The target is the HTH-type transcriptional repressor yvoA from Nocardiaceae.

Target sequence: MIDFRIDRRSGIPTYVQLVVQVKQALRLGDLQVGDRLPTAKDVVGALAINPNTVLKAYKELERDGLVAPRPGLGTFVTKSLAKPGMAENSALRAELSRWMRDAVAAGLERTDIEALVDMELEREFVKSDSSEIEGETS

Starting minibinder: DEEELKALLFDYDYYLFLYEGLKKHLENGYDEEDDEEDVKKNYKKAKKEYKYYKKELIEYLSQ

A model of the two together, with the target as the first chain:
């Protein structure tokens, strides 16, 4: 069962935070086709948020084709977003976990690791942005 | 049968929760994220579904 969290100070709408967490769980394989989402009652009880927020999030997920209601049974996942490299037992995730443990053991803090990951993401995905200098990215 | 009863109870409990929760929401005011008309629409739907499943449950238990 997915365990939602919200950050009331982020400025991100609460329903968007719920949608993003479901999509992330689908990408990581933590939530799979046929799994049931928590009911609006469950989510409201856990997070003390308005029921309409949960309804809005679940309607967006349904609109995206990722979940569907089943009368009498709840709301269920109908589509996966997982790729082979995202599986919990994948070699890529194992390598990342080992690297993370080594980085922490070497004294790197969260912000150090975030900087390294951001740098590597830039190298792989933003090749043609030659006009932007990284000095203003914080 | 037992499975039909469980499904009716599930939907009855769910829509009762939504009906009461959205009613409170309307009475206590809106968050900045809320569209007032969307909340009213969802409240009206929850009220209809609650009444429907309440009726279905009563009819099932009366057989």
């Amino acid at each position: 069962m997915i365990d939602f969290r919200i950050d009331r100070r982020s400025g991100i709408p609460t329903y968007v935070q719920l949608v993003v967490q479901v999509k992330q769980a689908l990408r990581l394989g933590d939530l799979q086709v046929g799994d049931r989402l928590p009911t609006a009652k469950d989510v409201v009880g856990a997070l003390a948020i308005n029921p309409n927020t949960v309804l809005k999030a679940y309607k967006e997920l349904e609109r995206d084709g990722l979940v569907a209601p089943r009368p009498g049974l709840g709301t269920f996942v109908t589509k996966s977003l997982a790729k082979p490299g995202m599986a919990e037992n994948s070699a890529l995730r194992a390598e990342l976990s080992r690297w993370m443990r080594d980085a922490v053991a070497a004294g790197l803090e969260r912000t150090d690791i975030e900087a390294l990951v951001d740098m590597e993401l830039e190298r792989e995905f933003v090749k043609s942005d030659s006009s932007e200098i990284e000095g203003e990215t914080s | 049968d037992e499975e039909e009863l469980k499904a009716l109870l599930f939907d009855y409990d769910y829509y009762l929760f939504l009906y009461e929760g959205l009613k409170k929401h309307l009475e206590n005011g809106y968050d900045e994220e809320d569209d007032e008309e969307d909340v009213k629409k969802n409240y009206k739907k929850a009220k209809k579904e609650y009444k429907y499943y309440k009726k279905e449950l009563i009819e099932y238990l009366s057989q």

Every structure and every effect on binding described here comes from computation, not from an experiment.

## Variant 1: N42G

Binder N42, in helix 2, hydrogen-bonds to target N52 and K59 and rests against L55. If you make N42G, predicted binding drops sharply. No reliable pose emerges, probably because glycine gives up both hydrogen bonds and may loosen the helix. The starting design remains the template, the best design so far, on which the next mutation is made.

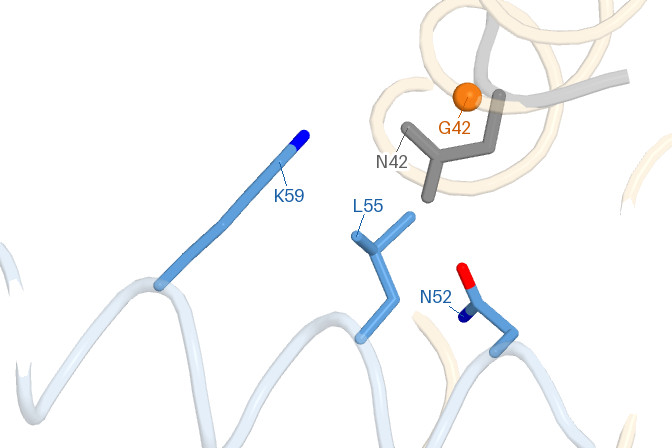
N42G near target N52, L55 and K59, with the old side chain gray, the new residue orange and target residues blue. Dashes in these pictures mark polar contacts in a single prediction; the discussion ignores those that don't recur across predictions.

## Variant 2: L22F

Binder L22, in helix 1, touches target N52. After L22F, the binder is predicted to lose affinity relative to the template. Its placement becomes uncertain; a rigid ring may not fit where leucine does.

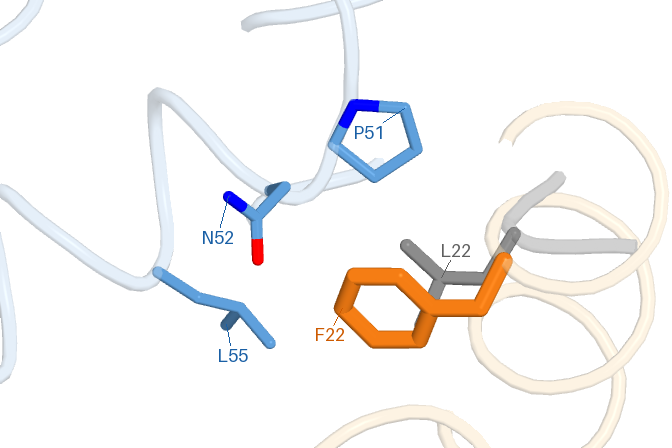
L22F with target P51, N52 and L55.

## Variant 3: D31Y

In the binder's loop, D31 hydrogen-bonds to target N50. With D31Y, the modelled complex stays about as strong as before. Tyrosine finds no lasting partner, but binder D34 now touches target N52, which may compensate. The mutation is not kept.

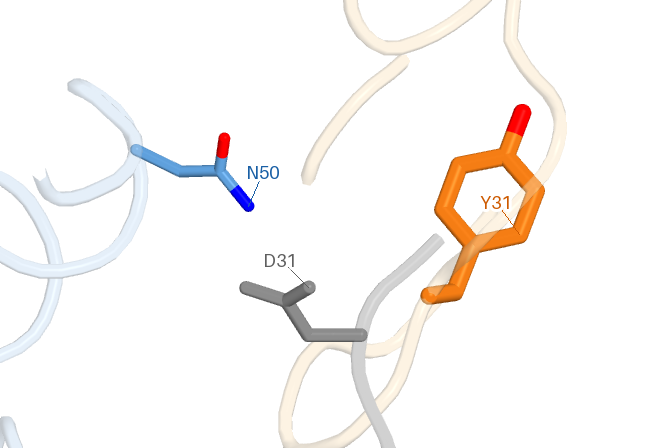
D31Y beside target N50.

## Variant 4: F17A

Binder F17, in helix 1, lies against target A40, K41, V44 and P51. Applied to the template, F17A is predicted to be roughly neutral. However, the binder docks differently, with A17 against target V20, so the tie doesn't show that the ring is dispensable in the original pose. The template keeps F17.

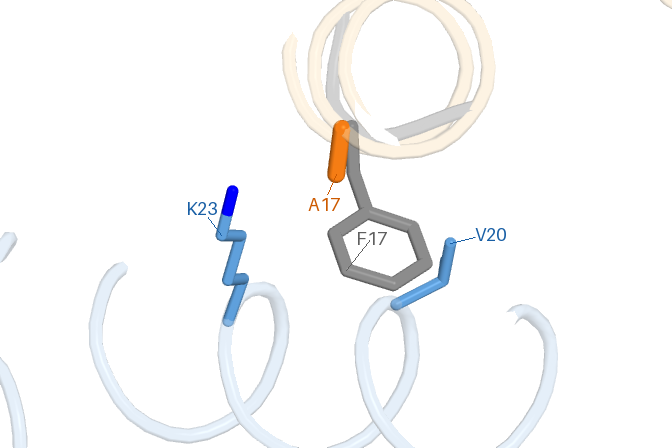
F17A with target V20 and K23, the old binder overlaid on the new pose.

## Variant 5: L18H

L18, in binder helix 1, meets target L55. If you make L18H, computed binding goes down. The model cannot place the binder confidently, and polar histidine is probably a poor substitute in a leucine-to-leucine contact.

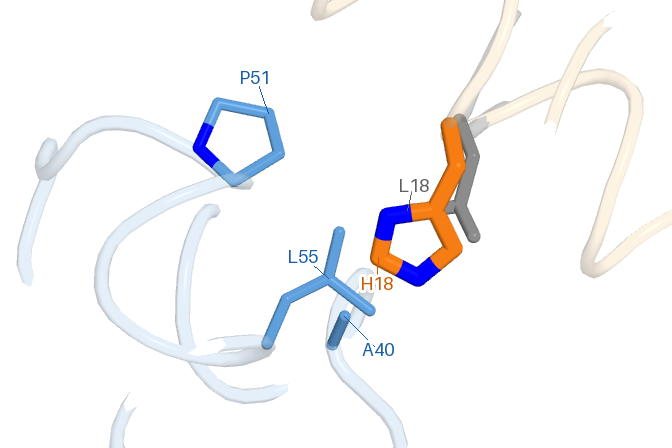
L18H with target A40, P51 and L55.

## Variant 6: D11S

Binder D11, in helix 1, hydrogen-bonds to the backbone of target G72. After D11S, expected affinity falls below the template's. No dependable pose remains; serine may be too short to reach that target loop.

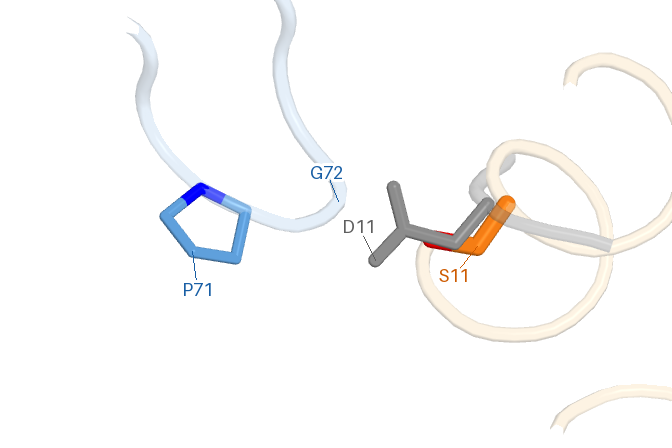
D11S near target P71 and G72.

## Variant 7: F17K

F17K replaces the binder ring that covers target A40, K41, V44 and P51. Owing to this mutation, the predicted complex weakens greatly. It has no settled arrangement, plausibly because lysine brings charge onto a mostly nonpolar patch, next to the like charge of target K41.

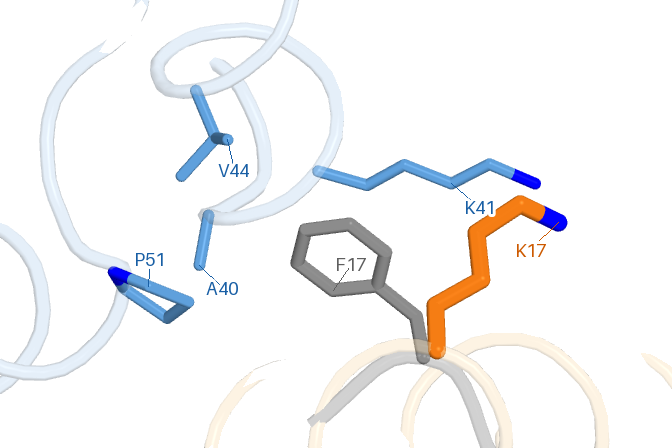
F17K overlaid on the earlier pose, with target A40, K41, V44 and P51.

## Variant 8: F17Q

F17Q swaps the same ring, over target A40, K41, V44 and P51, for a neutral amide. Applied to the template, it disfavors predicted binding. The pose is again uncertain, suggesting that even an uncharged polar group suits this patch poorly.

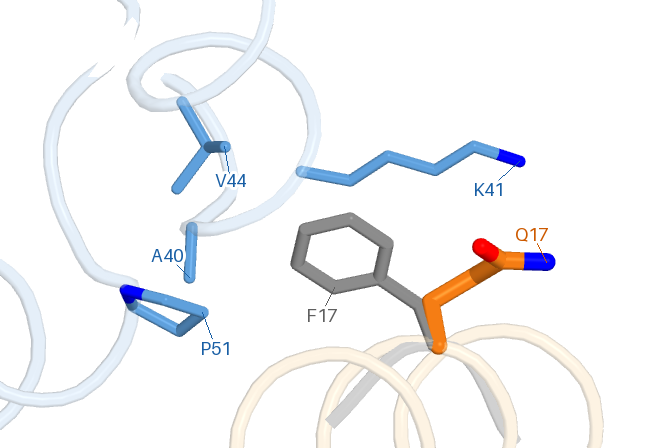
F17Q overlaid on the earlier pose, with target A40, K41, V44 and P51.

## Variant 9: A7M

Binder A7, early in helix 1, touches target G72. If you make A7M, predicted binding goes up. Methionine still contacts G72, and binder D34 gains a hydrogen bond to target N50. The longer, flexible side chain may fit the target loop more closely, though the distant new bond could also contribute. This variant becomes the template.

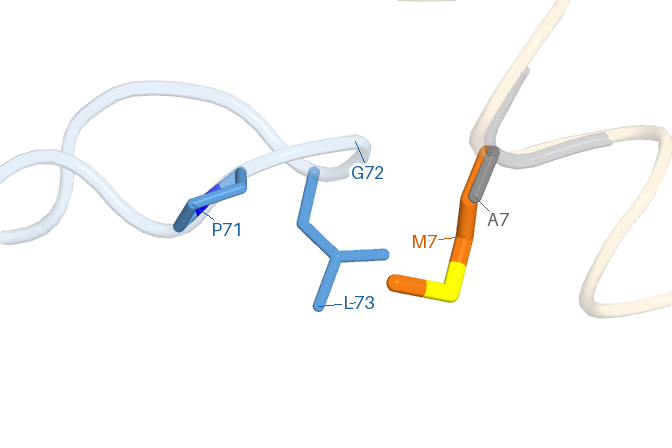
A7M with target P71, G72 and L73.

## Variant 10: H25Y

Binder H25, late in helix 1, sits against target N50 and P51. After H25Y, the binder shows a computed loss of affinity. Tyrosine retains only N50. Binder L22 picks up target P51, but F17 loses it, and binder E33 loses packing and a hydrogen bond with target T14. The larger ring may nudge the interface out of register.

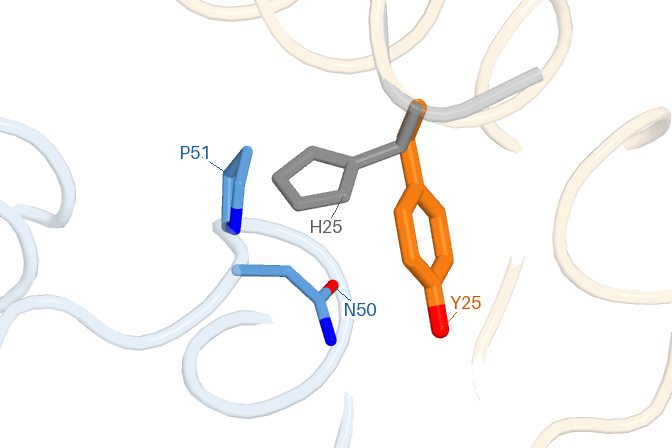
H25Y beside target N50 and P51.

## Variant 11: N42M

N42M removes the binder amide that bonds to target N52 and K59 beside L55. As a result, the modelled complex weakens severely. No trustworthy pose is found. Methionine offers bulk and suits helices, yet fares like glycine, which points to asparagine's hydrogen bonds as the likely need.

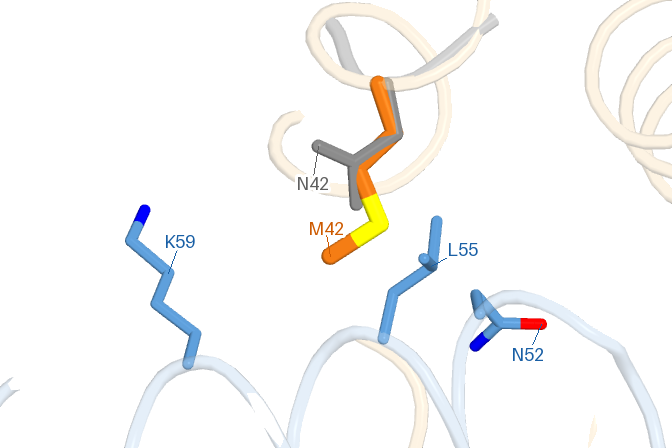
N42M with target N52, L55 and K59.

## Variant 12: F17Y

F17Y adds a hydroxyl to the binder ring contacting target A40, K41, V44 and P51. Applied to the template, it strongly disfavors computed binding. Docking becomes unreliable, so aromaticity alone seems insufficient: the hydroxyl may clash or be buried without a partner.

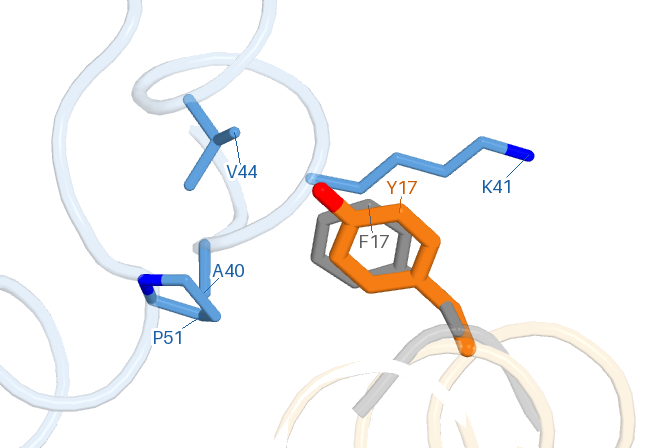
F17Y with target A40, K41, V44 and P51.

## Variant 13: F17Q with M7

Binder F17 still covers target A40, K41, V44 and P51 in the template carrying A7M. If you make F17Q here, predicted binding falls steeply. Again no clear pose results, so M7 apparently cannot make up for the missing ring.

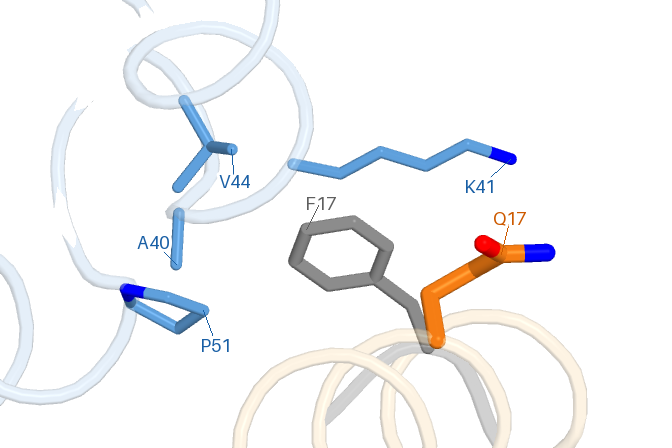
F17Q overlaid on the earlier design's pose, with target A40, K41, V44 and P51.

## Variant 14: D34N

Binder loop residue D34 hydrogen-bonds to target N50 and N52. After D34N, the binder shows a large predicted gain in affinity. Asparagine packs against N50 and N52 and hydrogen-bonds to N52 and T53 of the target, while binder F17 loses contact with target P51. An amide can donate as well as accept hydrogen bonds and costs less to bury than a carboxylate, which probably suits this neutral polar patch. D34N joins A7M in the template.

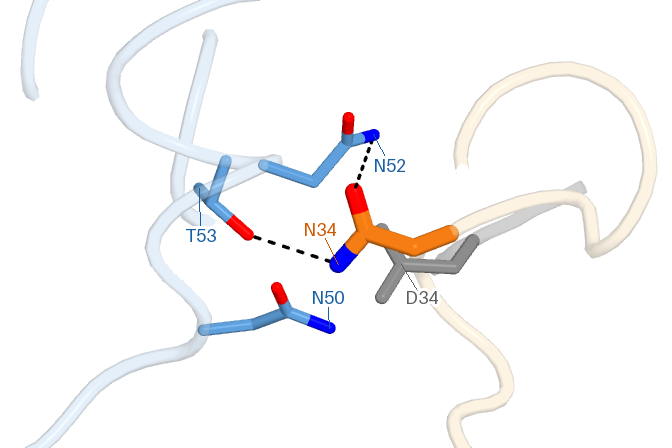
D34N with target N50, N52 and T53.

## Variant 15: Y14E

Binder Y14, in helix 1, leans on target T39. Owing to Y14E, the modelled complex strengthens. Glutamate keeps that contact, packs against target A40 and hydrogen-bonds to its backbone. The carboxylate likely satisfies an exposed backbone NH at the start of that target helix. Y14E is carried forward.

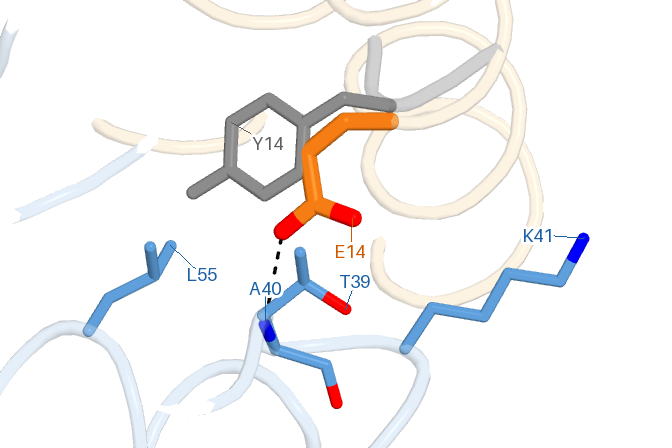
Y14E with target T39, A40, K41 and L55.

## Variant 16: H25V

Binder H25 now touches only target N50. Applied to the template, H25V leaves predicted binding about level. Valine contacts target P51 instead, and binder E14, N34 and E33 gain hydrogen bonds to the backbones of target K41, T53 and Y15, respectively. The contacts don't explain why these bring no net gain. H25 stays.

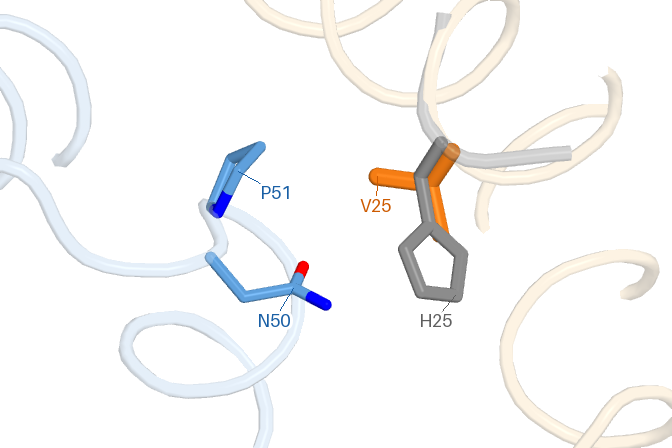
H25V beside target N50 and P51.

## Variant 17: L18P

Binder L18 rests on target L55 from within helix 1. If you make L18P, expected binding plunges. Proline only grazes L55, binder M7 loses a contact with target L73, and binder E14 loses its bond to the target A40 backbone. Proline lacks a backbone NH and probably distorts the helix carrying all three.

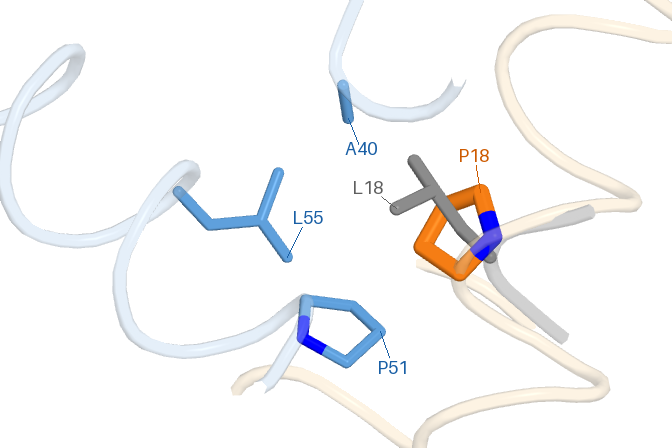
L18P with target A40, P51 and L55.

## Variant 18: E14K

Binder E14 packs against target T39 and A40 and bonds to the A40 backbone. After E14K, predicted affinity is far below the template's. The binder adopts another pose, where lysine just brushes target V20 and Q24. Lysine cannot accept the backbone hydrogen bond and may be repelled by target K41.

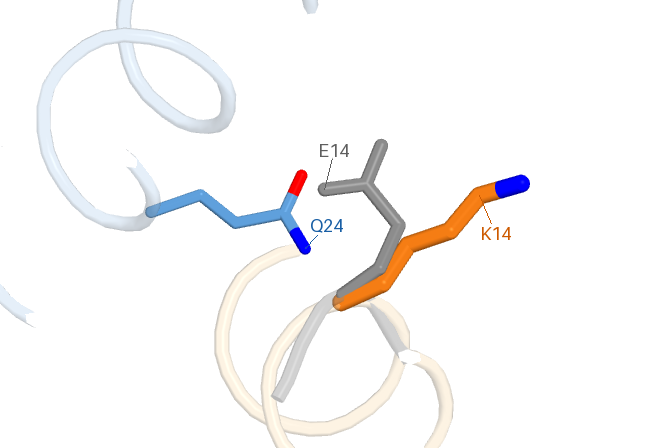
E14K with target Q24, the old binder overlaid on the new pose.

## What the predictions favor

The best design carries A7M, Y14E and D34N. Its interface is confidently modelled, and it is predicted to bind far better than the starting design.

Final sequence: DEEELKMLLFDYDEYLFLYEGLKKHLENGYDEENDEEDVKKNYKKAKKEYKYYKKELIEYLSQ

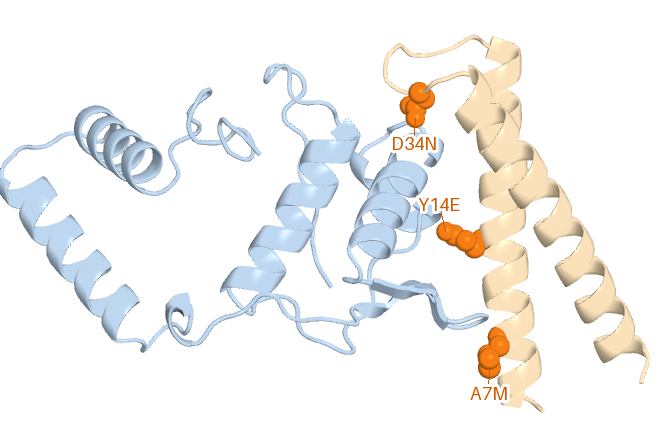
The final complex, with the target pale blue, the binder pale orange and side chains that differ from the start as orange spheres.

The predictions favor neutral amides around target N52: asparagine at binder position 34, reaching target T53, and at 42, reaching target K59. They favor carboxylates facing target backbone, with binder D11 at G72 and binder E14 at A40. Helix 1 supplies the nonpolar packing: M7 on target G72 and L73, F17 on target K41, V44 and P51, L18 on target L55, and L22 on target P51 and N52.

Binder position 31 tolerates tyrosine and position 25 valine, without predicted benefit. The models argue against larger rings at 22 or 25, polar groups at 17 or 18, proline at 18, serine at 11, a positive charge at 14, and giving up the amide at 42.